# Editing a minibinder against a gammaproteobacterial lipoprotein

The target is a lipoprotein from Gammaproteobacteria.

Target sequence: MRKFMLFLLPLFIAACAASGEQRDKFDEMAVYDRHAGATQSWVRYTSIRNWYAVGIHSVVFEMDRNRHYLVELIGPCDLDLDSAIAMRLVNTRRNVLSEFDRVVVGGQQCQIQSIRRLDLEAVQAELEDKDRSLPDGQGSLETETDQSSGGT

Starting binder sequence: DELLEMRLRFFEQIYEDAEKVVKEAKKKLDLSNPEQKALFEALKEKKEEIKEIVKEAKEVLKNDPSEETFKKGKSVLLPVVKSLYGLYEAVKAV

Predicted structure:
Amino acid sequence: MRKFMLFLLPLFIAACAASGEQRDKFDEMAVYDRHAGATQSWVRYTSIRNWYAVGIHSVVFEMDRNRHYLVELIGPCDLDLDSAIAMRLVNTRRNVLSEFDRVVVGGQQCQIQSIRRLDLEAVQAELEDKDRSLPDGQGSLETETDQSSGGT
Amino acid sequence: DELLEMRLRFFEQIYEDAEKVVKEAKKKLDLSNPEQKALFEALKEKKEEIKEIVKEAKEVLKNDPSEETFKKGKSVLLPVVKSLYGLYEAVKAV
């Protein structure tokens, strides 16, 4: 069926060119997933020094004492996440990031889906093996503690 | 049981956000346009699907209030919620 294979080849070439770069971004998310630990319900922090989006639905938070967390989001905010320059964390307890908190980007909200400790040194090493680097920080972070459910 | 209440609230919030999305879509879409009406009906259908999944996830969690049950409910819900927000992206492009 040599003629049949020739018909498929042009379609694949066009499709591959259009989607190649998007597959590379998806592969970067897999690197982060590989170096993230088990889910945890909450983490205490003194400061959040930096943040950046990874993939479509996730954020890395850099906290005090060289701690990093991979946070998966669910909600409309992820449509603007990769281009955002400002984020607002709405937590229920001061200095706590929890699975019940929300983030606001561009006036849109997302629920936190999961929080996992991230071995960012391992991520960096794997990316460098592929001639890539960690993203820079994306912008400002504000925190707002919303205690309507029983916090301080 | 405070943890159970927070987990039930998590599911309810996902549905409330879906309701809000459909409400905002109704304000923005021109329902006399057949393509925009079809988009709105698709959003409503996904919201109803989310409603039923949230209802079931809450009932199962009340009967077995474990972390595993909560995580399973989230894993069933997540693809449908992502589908809703994919449709909502098309609304924002109008």

Every structure and outcome here is a computed prediction, not a measurement.

1. What happens with leucine in place of Phe70 and histidine in place of Tyr88, both in the binder's third helix? The mutant ranks far worse than the starting design, which remains the template, the best design so far. Phe70 only grazes the target's Glu99, and Tyr88 has no consistent partner, yet the mutant cannot be placed reliably on the target. The old contacts do not explain so large a drop.

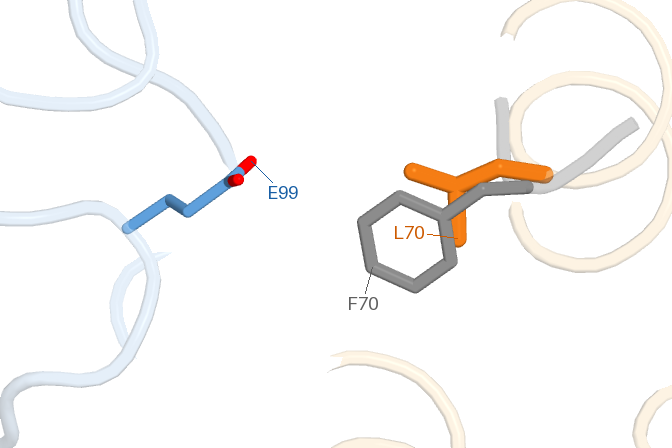
Leucine in place of Phe70 near the target's Glu99, with the mutant laid onto the earlier design's pose; close-ups show old side chains in gray, new ones in orange and target residues in blue. Dashes in these pictures mark polar contacts in a single prediction; a bond that most other predictions lack is treated as absent in the text.

2. How about arginine in place of Lys74 and leucine in place of Tyr88? This pair ranks far worse, with no dependable binding position. In the template, Lys74 forms a salt bridge with the target's Glu99 and a hydrogen bond to the backbone of its Gln113. Arginine keeps the charge, but its broader tip may not fit that arrangement. Losing the ring at position 88 could also be responsible.

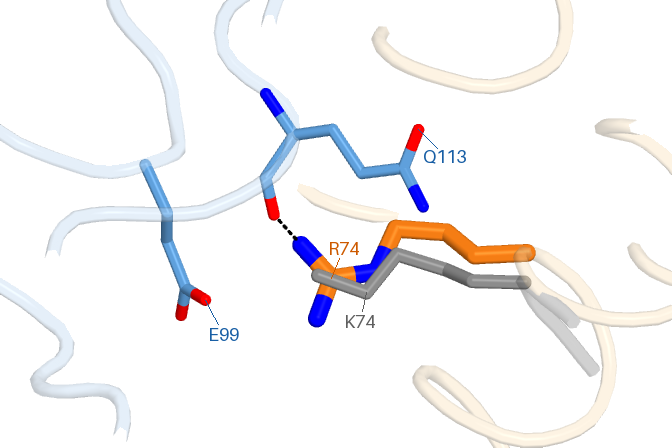
Arginine in place of Lys74, with the target's Glu99 and Gln113.

3. What do arginine in place of Glu67 and glutamine in place of Leu78 do to the third helix? The mutant ranks far better and becomes the template. Glu67 had no regular partner, whereas Arg67 lies against the target's Gln40 and Ser41, hydrogen-bonds to Ser41 and forms a salt bridge with Glu99. Reversing the charge plausibly suits this acidic neighbor. Position 78 trades a nonpolar contact with the target's Ile74 for a hydrogen bond to Glu72 and contact with Gln113. In the first helix, the binder's Arg7 and Phe10 also gain interactions. Either edit, or both, could account for the gain.

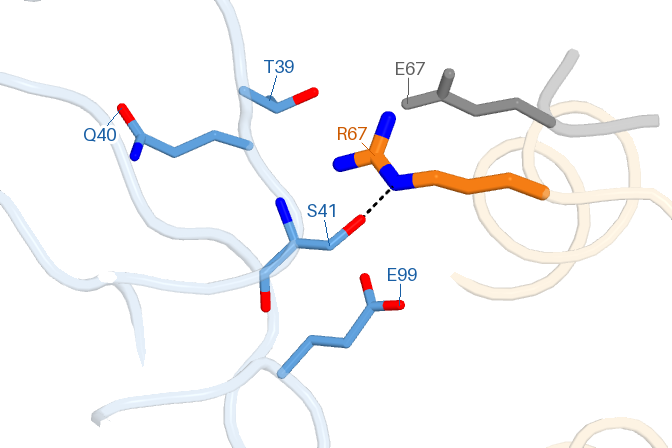
Arginine in place of Glu67, with the target's Thr39, Gln40, Ser41 and Glu99.

4. Suppose the template takes glutamate in place of Met6, in the first helix, and leucine in place of Gln78? It ranks far worse, and its placement becomes uncertain. Met6 rests on the target's Phe100, an aromatic surface that should suit methionine more than a carboxylate. Leucine also cannot make Gln78's hydrogen bond to the target's Glu72. The starting design docks with Leu78, which casts some suspicion on Glu6 without isolating it.

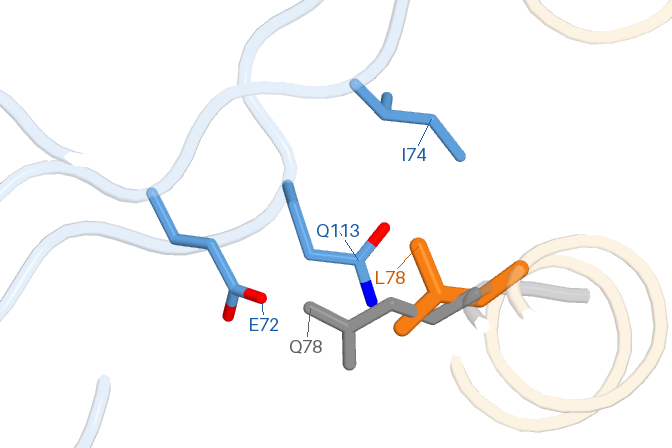
Leucine in place of Gln78, with the target's Glu72, Ile74 and Gln113.

5. Where do arginine in place of Phe70 and asparagine in place of Glu89 lead? They give a mutant that ranks far worse and has no convincing docked position. In this template, Phe70 leans on the target's Glu99 and Phe100, while Glu89 meets its Leu79. Arginine might be expected to pair with Glu99, but it sacrifices the aromatic ring, and the shorter asparagine may fall short of Leu79.

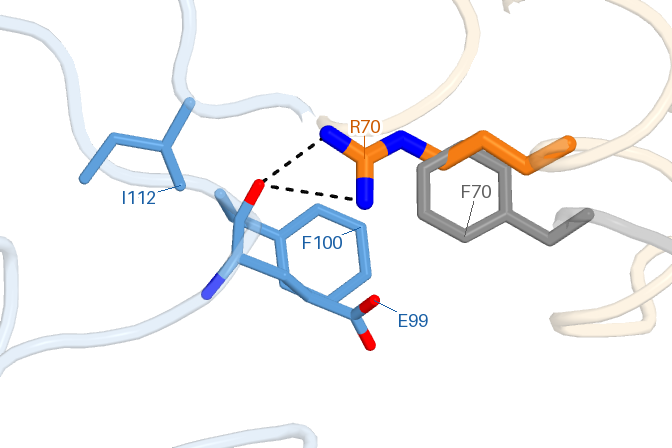
Arginine in place of Phe70, with the target's Glu99, Phe100 and Ile112.

6. What about valine in place of Phe10 and tyrosine in place of Phe70? The result ranks far worse, and the prediction cannot settle where it sits. Phe10, in the first helix, covers the target's Gln111 and Ile112 and hydrogen-bonds to Gln111 through its own backbone. Valine offers much less surface and is less at home in a helix. Tyrosine keeps the ring beside the target's Phe100 but adds a hydroxyl that may be hard to accommodate.

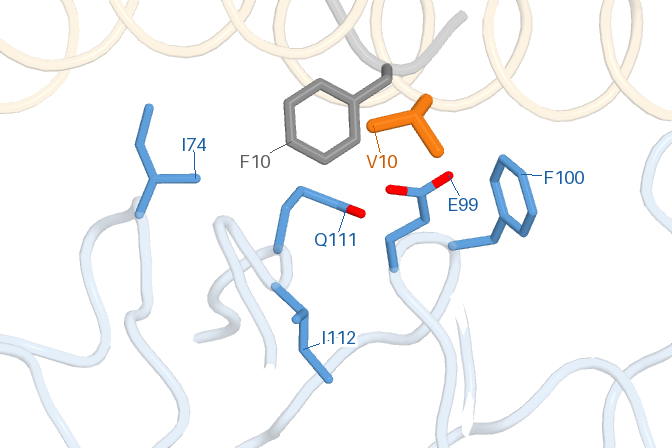
Valine in place of Phe10, with the target's Ile74, Glu99, Phe100, Gln111 and Ile112.

7. How does the binder fare with threonine in place of Phe10 and glycine in place of Tyr88? It ranks far worse, again without a trustworthy placement. Threonine, like valine, is small and branched near the backbone, so it probably cannot replace the ring against the target's Gln111 and Ile112. Tyr88 touches the target's Leu79 in this template, and glycine both removes that side chain and tends to loosen helices.

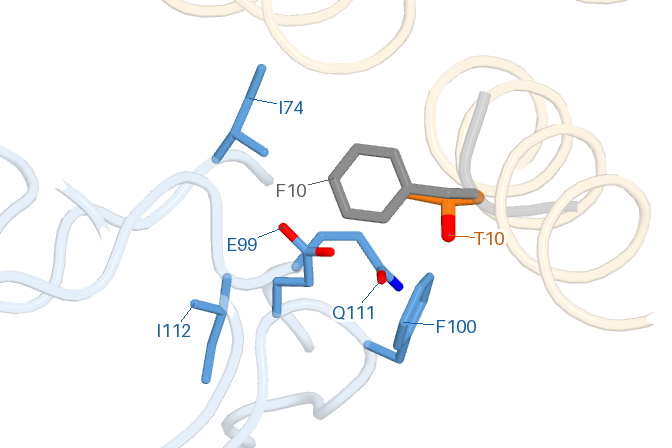
Threonine in place of Phe10, with the target's Ile74, Glu99, Phe100, Gln111 and Ile112.

8. What follows from alanine in place of Asp17 and alanine in place of Lys92? The mutant ranks far worse, with no well-defined complex. Asp17, in the first helix, sits against the target's Pro76. Lys92, near the end of the third, forms a salt bridge with the target's Asp80 and a hydrogen bond to the backbone of Leu79. Alanine can supply neither bond, so this end of the interface may lose an anchor, though the edits are not separated.

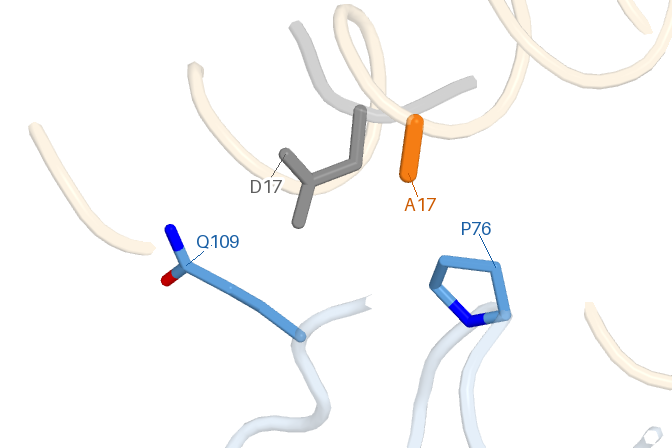
Alanine in place of Asp17, with the target's Pro76 and Gln109.

9. And glutamine in place of Lys74 with asparagine in place of Gln78? Together they rank far worse, leaving the docking unresolved. Both side chains remain polar, but neutral glutamine cannot reproduce Lys74's salt bridge with the target's Glu99 and may disturb its hydrogen bonds to Gln113. Asparagine is one carbon shorter than Gln78 and may not reach the target's Glu72.

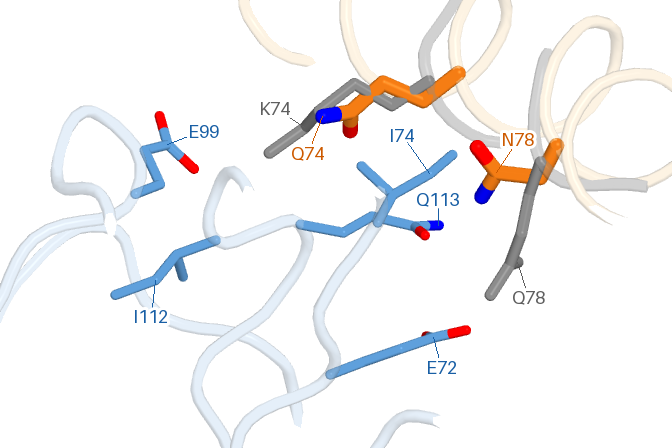
Asparagine in place of Gln78 and glutamine in place of Lys74, with the target's Glu72, Ile74, Glu99, Ile112 and Gln113.

10. What is the effect of proline in place of Arg7 and phenylalanine in place of Tyr85? The mutant ranks far worse. Phe85 lies over the target's Gly75 and Pro76 just as tyrosine does. Pro7 still touches the target's Phe100 but lacks arginine's salt bridge with Glu99. Despite new contacts from the binder's Ile14 and Gln78, its Leu3 leaves Phe100 and its Lys92 loses the hydrogen bond to Leu79. Proline distorting the first helix is a plausible cause, although the missing hydroxyl at position 85 may matter too.

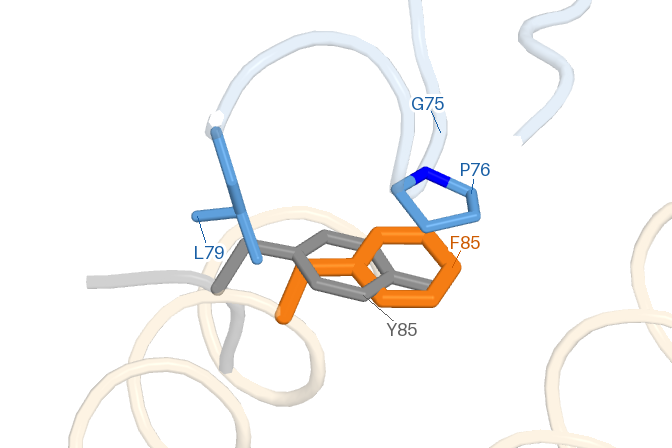
Phenylalanine in place of Tyr85, with the target's Gly75, Pro76 and Leu79.

11. What comes of phenylalanine in place of Gln78 and arginine in place of Lys82, a helical turn apart? This mutant ranks better, and both edits pass into the template. Phe78 gives up the hydrogen bond to the target's Glu72 but spreads across Ile74 and Gln113. Lys82 already touched the target's His57 and paired with Glu72. Arg82 keeps those interactions and adds a salt bridge with Asp78, contact with Ile74, and hydrogen bonds to His57, Gln113 and the backbone of Leu73. Its flat, branched tip can donate hydrogen bonds in several directions, which seems to suit this cluster. The first helix also changes partners: Arg7 loses its salt bridge, while Ile14, Asp17 and Val21 gain interactions with the target's Gln111, Gln109 and Pro76, respectively.

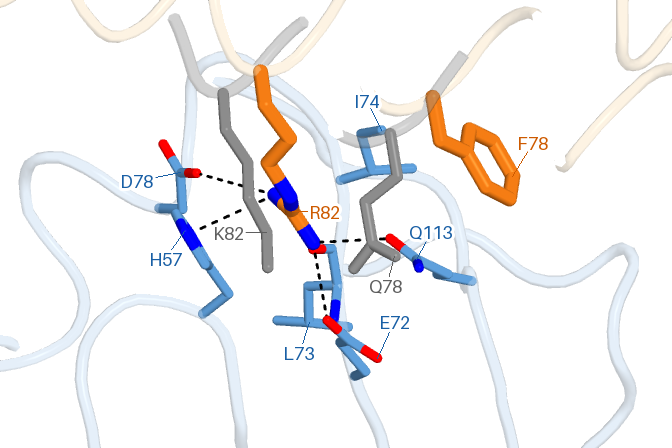
Arginine in place of Lys82 and phenylalanine in place of Gln78, with the target's His57, Glu72, Leu73, Ile74, Asp78 and Gln113.

12. How does the template respond to lysine in place of Gln13 and glutamate in place of Tyr88? The mutant ranks far worse. Gln13 rests against the target's Gln111, whereas Lys13 sits by its Arg102, bringing positive charges together. Glu88 gives up tyrosine's contact with the target's Leu79 and only brushes Pro76. The binder's Asp17 gains a salt bridge with Arg102, but the first helix loses hydrogen bonds to Gln109 and Gln111. Repulsion and lost nonpolar contact may both contribute.

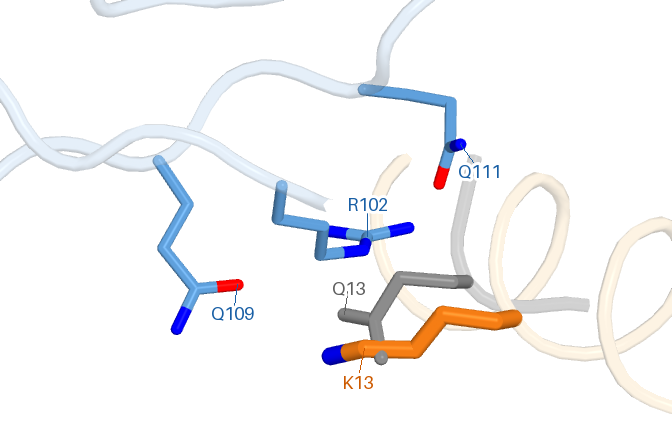
Lysine in place of Gln13, with the target's Arg102, Gln109 and Gln111.

13. What if leucine in place of Phe70 is paired with leucine in place of Glu89? The pair ranks worse. Leu89 meets the target's Leu79 as glutamate does, so the more hydrophobic side chain finds no new partner. Leu70 hardly reaches the target's Phe100, which Phe70 rests against. That weakened contact is the more visible explanation, though it is not tested alone.

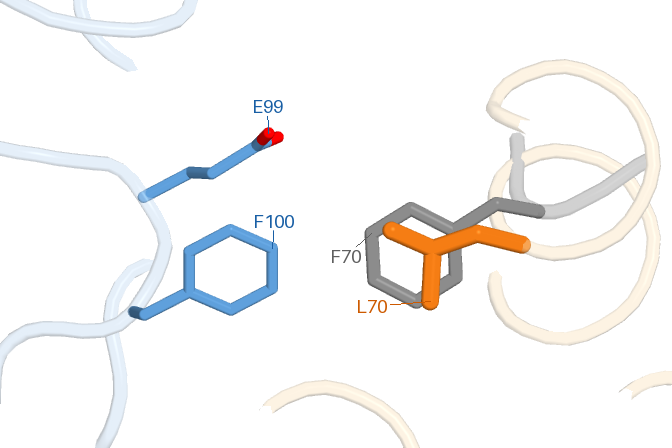
Leucine in place of Phe70, with the target's Glu99 and Phe100.

14. What changes with tyrosine in place of Arg7 and lysine in place of Arg82? The design ranks far worse. Tyr7 keeps contact with the target's Phe100, but the binder's Leu3 loses it, and its Phe10 and Ile14 lose their backbone hydrogen bonds to the target's Gln111. Lys82 retains the target's Glu72 and Ile74 as partners while letting go of His57, Leu73, Asp78 and Gln113. Both helices appear to lose part of their hold.

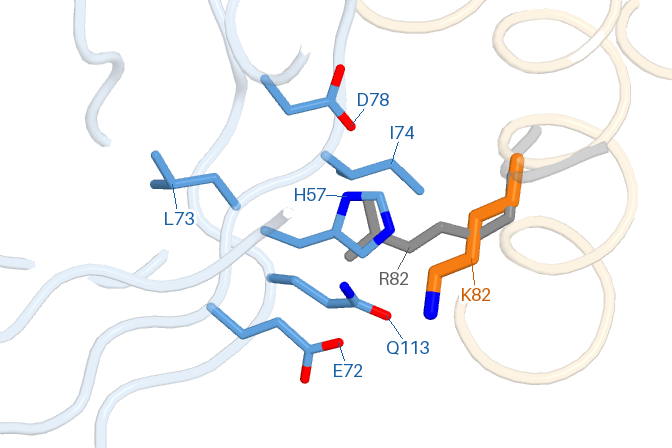
Lysine in place of Arg82, with the target's His57, Glu72, Leu73, Ile74, Asp78 and Gln113.

15. How does alanine in place of Glu35, in the second helix, combine with lysine in place of Arg82? This mutant ranks worse. Neither residue at position 35 has a lasting contact with the target, which points toward position 82. There, lysine bonds to the target's Glu72 and Gln113 but misses His57, Leu73, Ile74 and Asp78. Charge alone seems insufficient to replace arginine. The milder drop also suggests that Tyr7 adds to the cost in the previous mutant.

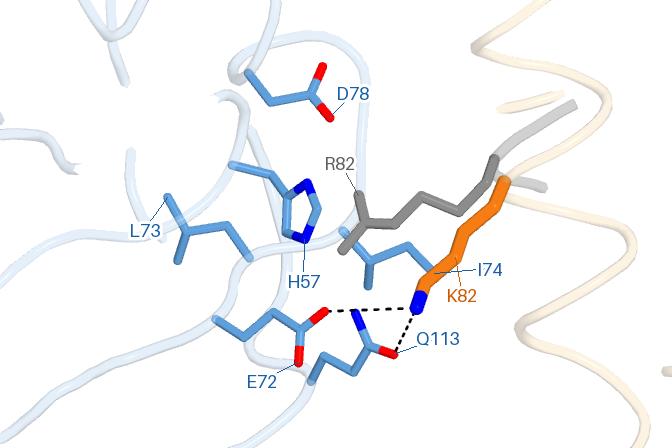
Lysine in place of Arg82, shown with the target's His57, Glu72, Leu73, Ile74, Asp78 and Gln113.

The best design overall is mutant 11, which carries Arg67, Phe78 and Arg82. It ranks far better than the starting design, and its interface is predicted with confidence.

Final binder sequence: DELLEMRLRFFEQIYEDAEKVVKEAKKKLDLSNPEQKALFEALKEKKEEIKEIVKEAKEVLKNDPSRETFKKGKSVLFPVVRSLYGLYEAVKAV

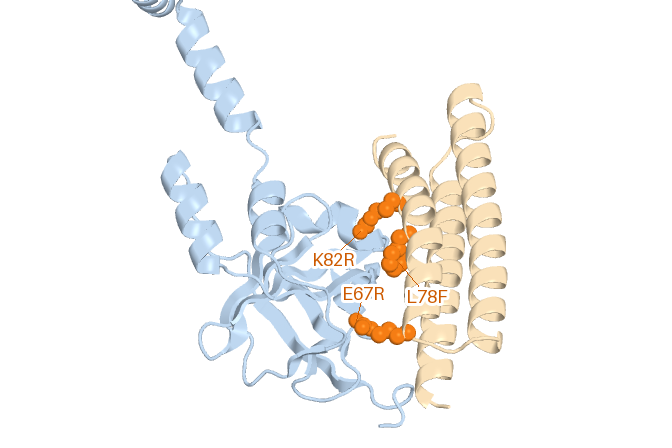
The whole final complex, with the target pale blue, the binder pale orange and side chains that differ from the start as orange spheres.

The predictions favor a binder whose third helix presents positive side chains to the target's acidic residues. The clearest case is Arg82, which spans the target's Glu72, Asp78 and their neighbors more fully than lysine does. The binder's Lys74 pairs with the target's Glu99, and its Lys92 with Asp80. Arg67 arrives with the largest gain but has no steady contact in the final model, so its role is less certain.

Alongside those charges, the predictions favor rings and nonpolar surfaces. The binder's Phe78 and Val81 cover the target's Ile74, Tyr85 covers Gly75 and Pro76, Tyr88 meets Leu79, and Phe70 joins Leu3, Met6 and Arg7 around Phe100. In the first helix, Phe10, Gln13, Ile14 and Asp17 hold the target's Gln111 and Gln109.

The changes to avoid, on these predictions, are small side chains at binder position 10, replacement of the rings at 70 and 88 or the lysines at 74 and 92, negative charge at 6, proline or tyrosine at 7, and positive charge at 13 beside the target's Arg102. Since every mutant carries a pair of edits, each of these preferences remains an inference.